Mutating a nanobody against a SUKH-4 immunity protein

The target, a Streptomyces SUKH-4 immunity protein or one domain of it: MASAPLRAPHAYPTTERMIMSNESIDEESPQFSMTQLHFRESVEDPRVPKYFDVPDEAIGSVYQALDFLEPVTIGAHGEFVKFGSTGLFGSILWDPRTGHVVQSGKSLEHVVLVNTNLERFSLCVRGLIERYPFDADEGGDSWDAAAQDVEDFLRHTDPEAYATEGNLWYELKWDIINGDFS

The starting nanobody: QVQLQESGGGLVQAGGSLRLSCTASGRTVSTLATGWFRQAPGKDREFVAAIRSKSGRTDNAGSVKGRFTISRDNAKNTVYLQMNSLKPEDTAVYYCAALGFGRISDADFYEYWGQGTQVTVSS

This is the structural model for those sequences.
């Protein structure tokens, strides 16, 4: 079985020697960075910060910050602040009542815990990026080991987030085990 | 664009078997997770089974574990759901769906959907 990673959609290799233009190198190698998001229009809610410092992106479609913060109502769960996306239809949001980072799907009806706060979410994204490409070129046992390393990191960084089955981190672990990043 | 077409549904007596097929066009079935969901009248759509993209590992809902088997044939770009020991409770419209990244058992994350095929299990 071939275990070569899928790198073509992301364009440029990350192993090139240093060059003057950093844009082409950065596009091929995920690097952790933070971005500051603001609401497009003022929000008059004292529980809600005027801006959020959040990770810019994770790997591929796992997570990507929005251009602007977006107030969102999720069914009976109330009001949240959307700051990112996951997959094609998923939302990553902040809960002003708890400080939790949560996700919801296309219907915006259900809430699943992702991280207990923004800081831990950011640490988890950073740790994920630092471990990419998860031994993608090595195959089966190496994928299992990489997934275990990610699991250990997530459990240490935010135990409640890791314990939530079916969330972003849970599904990511399965993608690593399955070689979907290779 | 990915298009999915289910086939193989029909009427069967309790205890019988059916095999559903989901043929994809636009992308190969090995590049997306493919899931089967079902919806009985008056009920919410529920997860049945999924086959993961590259590895081909599978997940089944507890209610069908041991009775339903999901598999795929990459040469035919087709995913199968073999349904054995069918019960009247399995009566539903069965949908196949495909997912890039997201919650495998949650229909809200599935990007592409077939039109559905009816399975009716008579007692």
């Amino acid at each position: 079985m071939a275990s070569a990673p899928l790198r073509a959609p992301h364009a440029y290799p990350t192993t090139e020697r240093m060059i003057m233009s950093n844009e082409s190198i950065d596009e091929e190698s995920p690097q952790f960075s933070m971005t500051q998001l603001h609401f497009r229009e003022s929000v008059e809610d004292p529980r809600v910060p005027k801006y959020f410092d959040v990770p810019d992106e994770a790997i591929g479609s796992v997570y990507q910050a929005l251009d602007f913060l977006e107030p969102v109502t999720i069914g009976a769960h109330g009001e949240f602040v959307k700051f990112g996306s996951t997959g094609l239809f998923g939302s990553i949001l902040w809960d002003p009542r708890t400080g939790h980072v949560v996700q919801s799907g296309k219907s915006l009806e259900h809430v699943v815990l992702v991280n207990t706060n923004l800081e831990r979410f950011s640490l988890c994204v950073r740790g994920l990026i630092e471990r990419y490409p998860f031994d993608a070129d090595e195959g089966g046992d190496s994928w299992d080991a990489a997934a275990q390393d990610v699991e250990d990191f997530l459990r240490h960084t935010d135990p409640e987030a890791y314990a939530t089955e079916g969330n972003l981190w849970y599904e990511l672990k399965w993608d690593i085990i399955n070689g979907d990043f290779s | 664009q990915v298009q999915l077409q289910e086939s193989g549904g029909g009427l069967v007596q309790a205890g019988g078997s059916l095999r559903l097929s989901c043929t994809a066009s636009g992308r190969t079935v090995s590049t997306l997770a493919t899931g089967w969901f079902r919806q009985a009248p008056g009920k919410d759509r529920e997860f049945v089974a999924a086959i993961r993209s590259k590895s081909g590992r599978t997940d089944n809902a507890g209610s069908v574990k041991g009775r339903f088997t999901i598999s795929r044939d990459n040469a035919k770009n087709t995913v199968y759901l073999q349904m054995n020991s069918l019960k009247p409770e399995d009566t539903a419209v069965y949908y196949c769906a495909a997912l890039g990244f997201g919650r495998i058992s949650d229909a809200d994350f599935y990007e592409y959907w077939g039109q559905g095929t009816q399975v009716t299990v008579s007692s």

Numbering runs sequentially along each chain, without an antibody scheme. The binder's CDR2 loop meets the target around Trp174, Asn178 and Asp180. Its CDR3 loop covers the target's helical Glu171 and reaches the strand and loop from Ser104 to Ser107. Every structure and outcome here comes from prediction, and none from measurement.

Each trial mutates the template, meaning the best binder so far, and is judged against it.

Trial 1. Problem: In CDR2, Lys54 rests against target Asp180, while CDR3's Ile104 touches target Glu171 and hydrogen-bonds to it through its backbone. Are p.Lys54Arg and p.Ile104His together bad news for predicted binding? Solution: Yes, bad news, and the template stays. Arg54 makes a backbone hydrogen bond to Asp180, and His104 hydrogen-bonds to Glu171. Lost packing may outweigh these bonds, but neither mutation can be singled out.

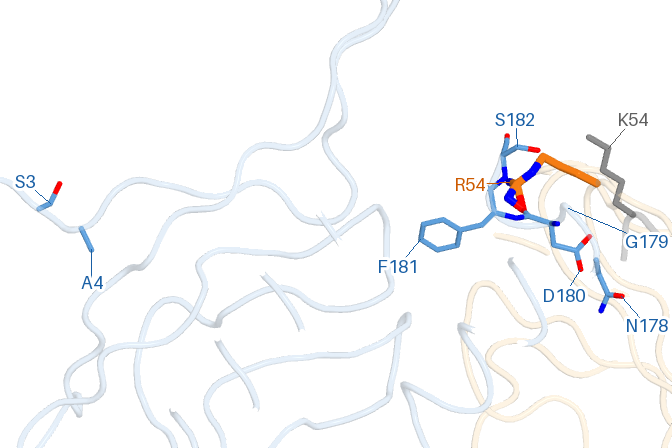
The p.Lys54Arg site near target Asn178, Asp180 and Ser182, with the old side chain gray, the new one orange and target residues blue. In every panel, a dashed line is a polar contact in that particular model; the description keeps to bonds found in a majority of the models.

Trial 2. Problem: CDR2's Ser55 touches and hydrogen-bonds to target Asn178. CDR3's Asp108 lies along target Gly105 to Ser107, hydrogen-bonding to Lys106 and Ser107. Is the predicted effect of p.Ser55Trp with p.Asp108Glu on affinity positive, negative or null? Solution: Strongly negative, so both are dropped. The binder finds no reliable placement. A bulky ring or a longer acid could each disturb close-fitting hydrogen bonds.

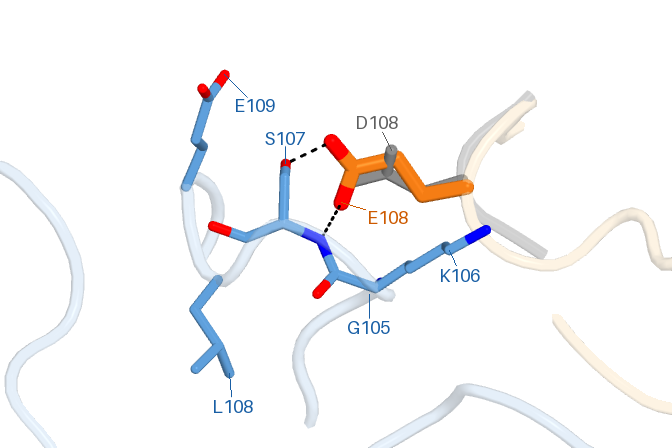
The p.Asp108Glu site beside target Gly105, Lys106 and Ser107.

Trial 3. Problem: Ser55 still has target Asn178 as its partner. With p.Ser55Lys, is the binder predicted to become less sticky? Solution: No, stickier, and this becomes the template. Lys55 forms a salt bridge with target Asp144 and lies against Gly140, Trp143, Ile177 and Asn178. Nearby, binder Arg52 gains a salt bridge to target Asp175, and binder Gly56 a backbone bond to Asn178. Lysine probably suits the spot because its hydrocarbon stem can pack while its charged tip reaches an acid beyond serine's range.

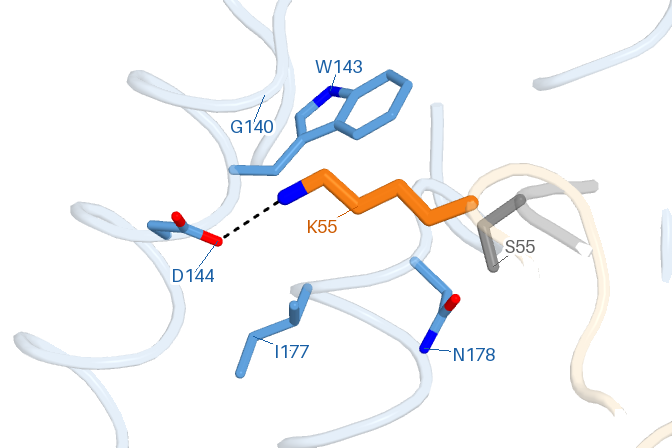
The p.Ser55Lys site with target Trp143, Asp144, Ile177 and Asn178.

Trial 4. Problem: In CDR1, Arg27 only grazes target Glu16, and Thr31 has no lasting partner. Could p.Arg27His with p.Thr31Leu give a tighter predicted hold? Solution: No, a looser one, and neither is kept. Neither new residue engages the target steadily. Some packing appears elsewhere, but binder Ser53 loses its hydrogen bond to target Asp180, and binder Lys55 leaves target Gly140 and Ile177. The cost may be indirect, through a shift in CDR2.

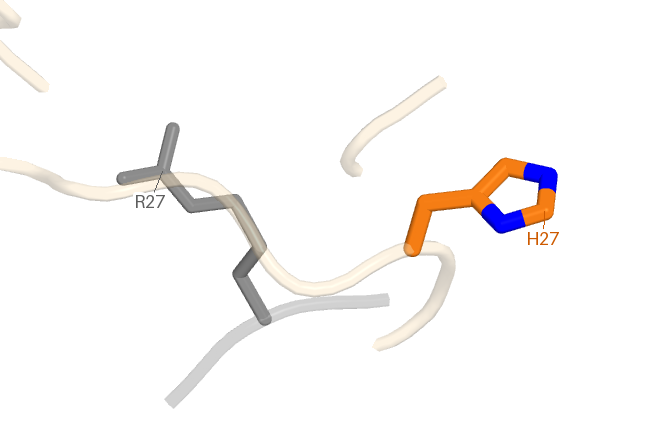
The p.Arg27His site, with the old binder laid onto the new pose and no target residue close enough to draw.

Trial 5. Problem: Asp108 hugs the target's Gly105 to Ser107 loop, bonding to its backbone and to the Ser107 side chain. Is p.Asp108Leu bad news for predicted binding? Solution: Yes, very bad news, and Asp108 stays. The model cannot settle on a complex. Leucine is close to aspartate in size but has no side-chain oxygens, which this polar loop probably needs.

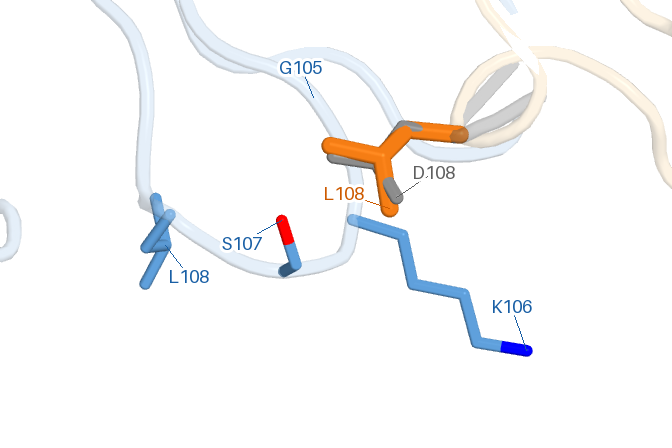
The p.Asp108Leu variant laid onto the earlier pose, beside target Gly105 to Leu108.

Trial 6. Problem: In CDR3, Phe109 sits against target Gly90, Ser104 and Gly105, while Tyr112 makes no steady contact. Is the predicted effect of p.Phe109Trp with p.Tyr112Thr positive, negative or null? Solution: Positive, and both enter the template. Trp109 keeps those partners and adds target Thr86 and Gln103, while Thr112 stays clear of the target. Binder Lys54 gains a hydrogen bond to target Ser182, and binder Arg57 a salt bridge to target Asp144. Glycines leave room for a broad ring, so tryptophan plausibly helps, although the mutations are not tested apart.

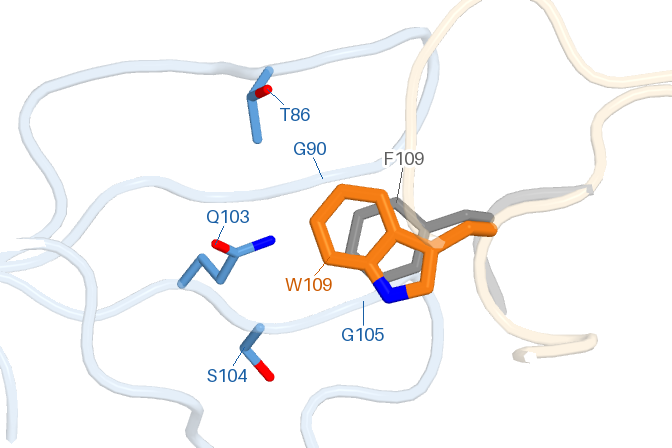
The p.Phe109Trp site with target Thr86, Gly90 and Gln103 to Gly105.

Trial 7. Problem: Trp109 now covers target Thr86, Gly90 and Gln103 to Gly105. With p.Trp109Arg, is the binder predicted to become less sticky? Solution: Yes, far less sticky, so tryptophan remains. No dependable binding arrangement emerges. A flexible, charged side chain is probably a poor substitute for a rigid ring on this uncharged patch.

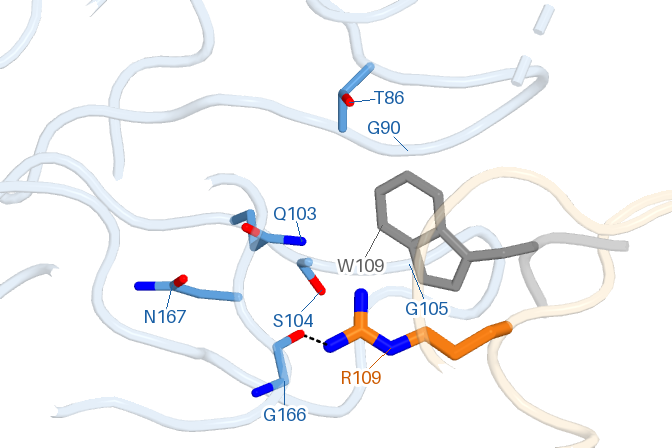
The p.Trp109Arg site near target Thr86, Gly90 and Gln103 to Gly105.

Trial 8. Problem: Asp108 hydrogen-bonds to target Lys106 and Ser107 and touches Gly105. Could p.Asp108Trp tighten the predicted hold? Solution: No, the hold is much looser, and the template stands. The binder's position becomes uncertain. Tryptophan offers more surface, but it cannot accept hydrogen bonds as aspartate does and may crowd the loop.

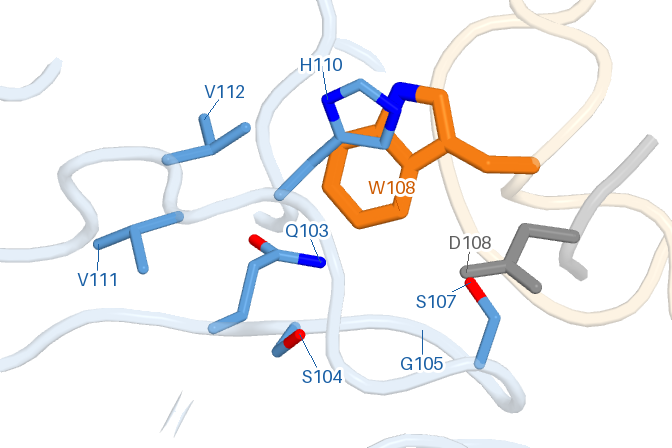
The p.Asp108Trp site near target Ser104, Gly105 and Ser107.

Trial 9. Problem: The Trp109 ring lies over target Gly90, Gly105 and their neighbors. Is p.Trp109Leu bad news for predicted binding? Solution: Yes, very bad news, and it is discarded. No trustworthy complex is obtained. Since phenylalanine and tryptophan are both accommodated, the patch seems to need a flat aromatic face, which a branched hydrophobic side chain cannot supply.

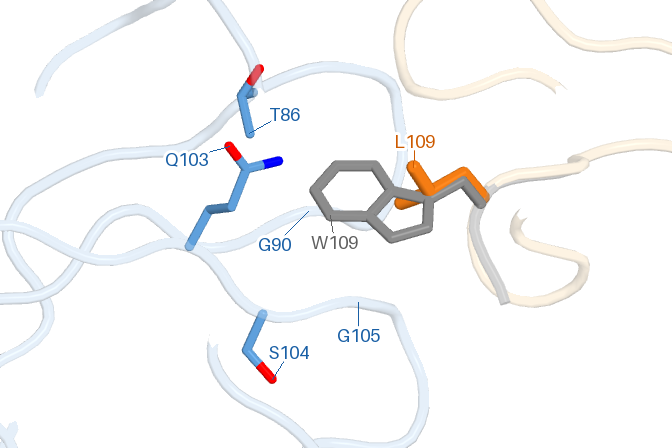
The p.Trp109Leu variant laid onto the earlier pose, by target Thr86, Gly90 and Gly105.

Trial 10. Problem: CDR3's Arg103 touches target Gly166 and hydrogen-bonds to its backbone. Is the predicted effect of p.Arg103Glu positive, negative or null? Solution: Strongly negative, so arginine stays. The binder no longer docks convincingly. Glutamate probably cannot replace arginine's reach and hydrogen-bond donation, and it may be repelled by target Glu165 and Glu171.

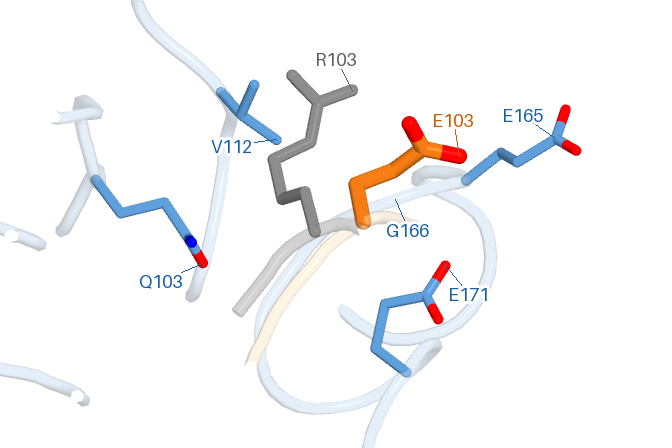
The p.Arg103Glu site near target Glu165, Gly166 and Glu171.

Trial 11. Problem: CDR1's Leu32 has no consistent contact with the target. With p.Leu32Ile, is the binder predicted to become less sticky? Solution: No, about equally sticky, and the template is unchanged. Ile32 also stays off the target, as might be expected of so mild a swap. A few CDR2 contacts disappear, including the salt bridge from binder Arg57 to target Asp144, at no evident cost.

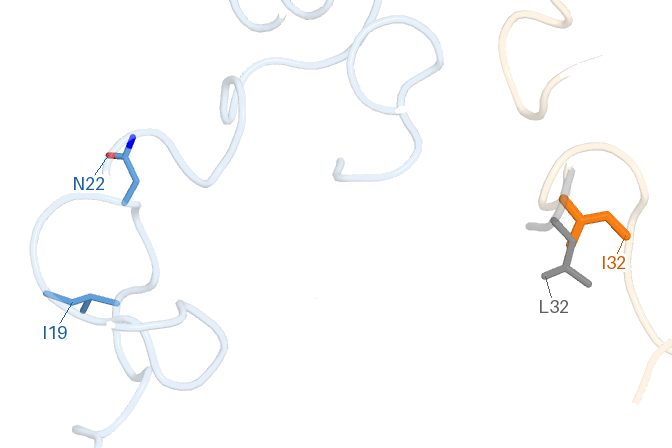
The p.Leu32Ile site with target Ile19 and Asn22.

Trial 12. Problem: Asp108 still bonds to target Lys106 and Ser107, but unlike in trial 5 its neighbor is Trp109. Could p.Asp108Leu give a tighter predicted hold in this setting? Solution: No, a far looser one, and Asp108 is retained. Again the binder cannot be placed reliably. The larger ring next door apparently does not compensate for losing aspartate's hydrogen bonds.

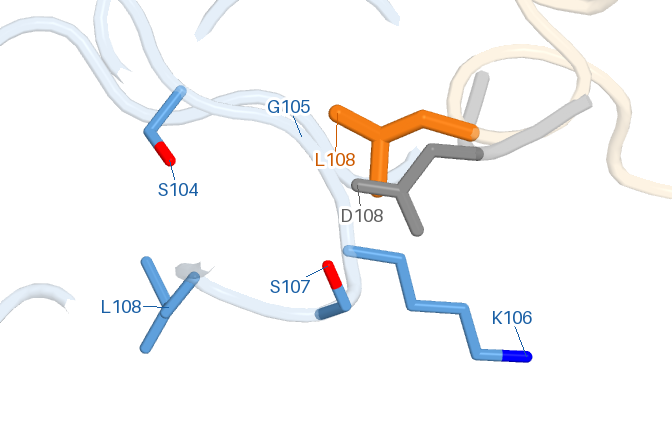
The p.Asp108Leu variant laid onto the earlier pose, beside target Ser104 to Leu108.

Trial 13. Problem: CDR2's Arg57 forms a salt bridge with target Asp144, leans on Trp174, Ile177 and Asn178, and bonds to Asn178 through its backbone. Is p.Arg57Ser bad news for predicted binding? Solution: No, good news, and this is the new template. Ser57 gives up the salt bridge but keeps the Trp174 contact and backbone bond, and adds a hydrogen bond to Asn178. Binder Lys55 trades target Trp143 for Ile177. A small polar residue may fit better here, with Lys55 already serving Asp144.

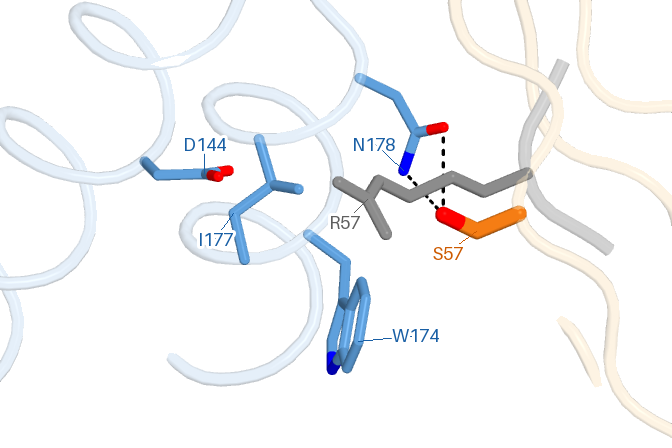
The p.Arg57Ser site with target Asp144, Trp174, Ile177 and Asn178.

Trial 14. Problem: Ser57 touches target Trp174 and bonds to Asn178, while Ile104 meets target Glu171 through packing and a backbone bond. Is the predicted effect of p.Ser57Arg with p.Ile104Val positive, negative or null? Solution: Strongly negative, and neither is adopted. Arg57 retains only Trp174, and Val104 scarcely reaches Glu171. Undoing the previous gain probably explains part of the drop, and the shorter valine may add to it.

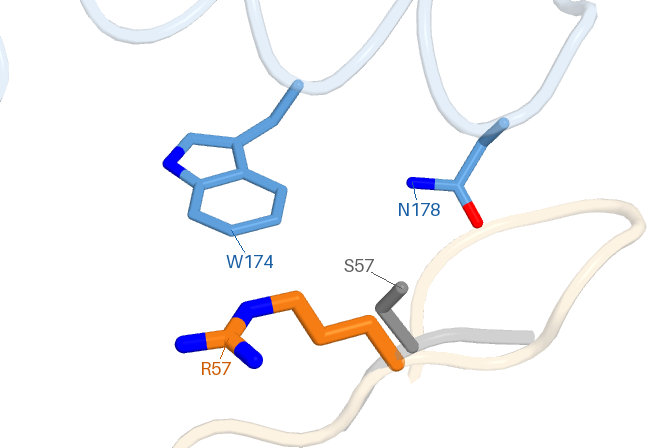
The p.Ser57Arg site with target Trp174 and Asn178.

Trial 15. Problem: Arg103 contacts target Val112 and bonds to the Gly166 backbone, while CDR3's Glu111 rests on target Leu88. With p.Arg103Pro and p.Glu111Asp, is the binder predicted to become less sticky? Solution: Yes, much less sticky, so the template holds. Pro103 touches Gly166 without a hydrogen bond, and Asp111 moves to target Phe89. Binder Phe101 loses target Leu172 and Asp175, and binder Asp108 loses its backbone bond with target Lys106. Proline may distort CDR3, though either mutation could contribute.

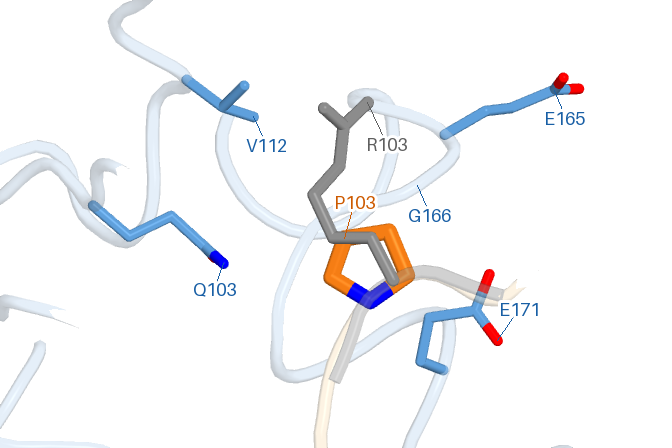
The p.Arg103Pro site near target Val112, Gly166 and Glu171.

The best design is that of trial 13, carrying p.Ser55Lys, p.Arg57Ser, p.Phe109Trp and p.Tyr112Thr. It has a confidently modelled interface and is predicted to bind far better than the start.

Its sequence: QVQLQESGGGLVQAGGSLRLSCTASGRTVSTLATGWFRQAPGKDREFVAAIRSKKGSTDNAGSVKGRFTISRDNAKNTVYLQMNSLKPEDTAVYYCAALGFGRISDADWYETWGQGTQVTVSS

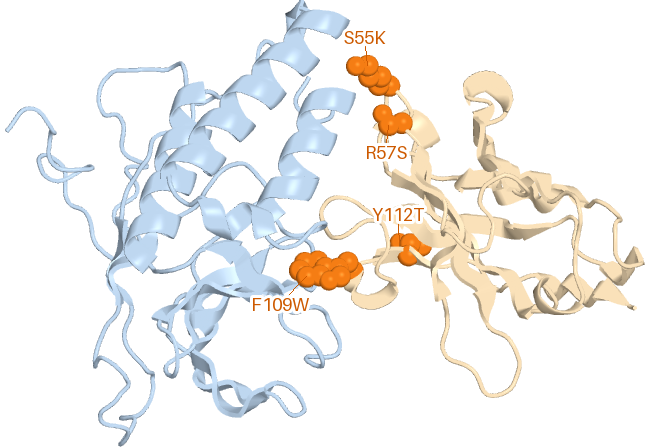
The whole final complex, with the target pale blue, the binder pale orange and side chains that differ from the start as orange spheres.

What does this target want from a binder? In CDR2, the predictions favor lysine at 55, reaching target Asp144, and a small polar serine at 57, bonding to target Asn178. Binder Arg52, never varied, pairs with target Glu171 and Asp175.

In CDR3, they favor arginine at 103 for the target's Gly166 backbone, aspartate at 108 for its Lys106 and Ser107, and an aromatic ring at 109 over its Gly90 and Gly105, with tryptophan in the best design. Binder Phe101, also unvaried, nestles against target Val62, Leu168 and Leu172. Isoleucine at 104 looks worth keeping, though it is only ever changed alongside another residue.

The predictions argue against hydrophobic replacements at 108, nonaromatic residues at 109 and an acid at 103, and the CDR1 mutations tried offer no gain.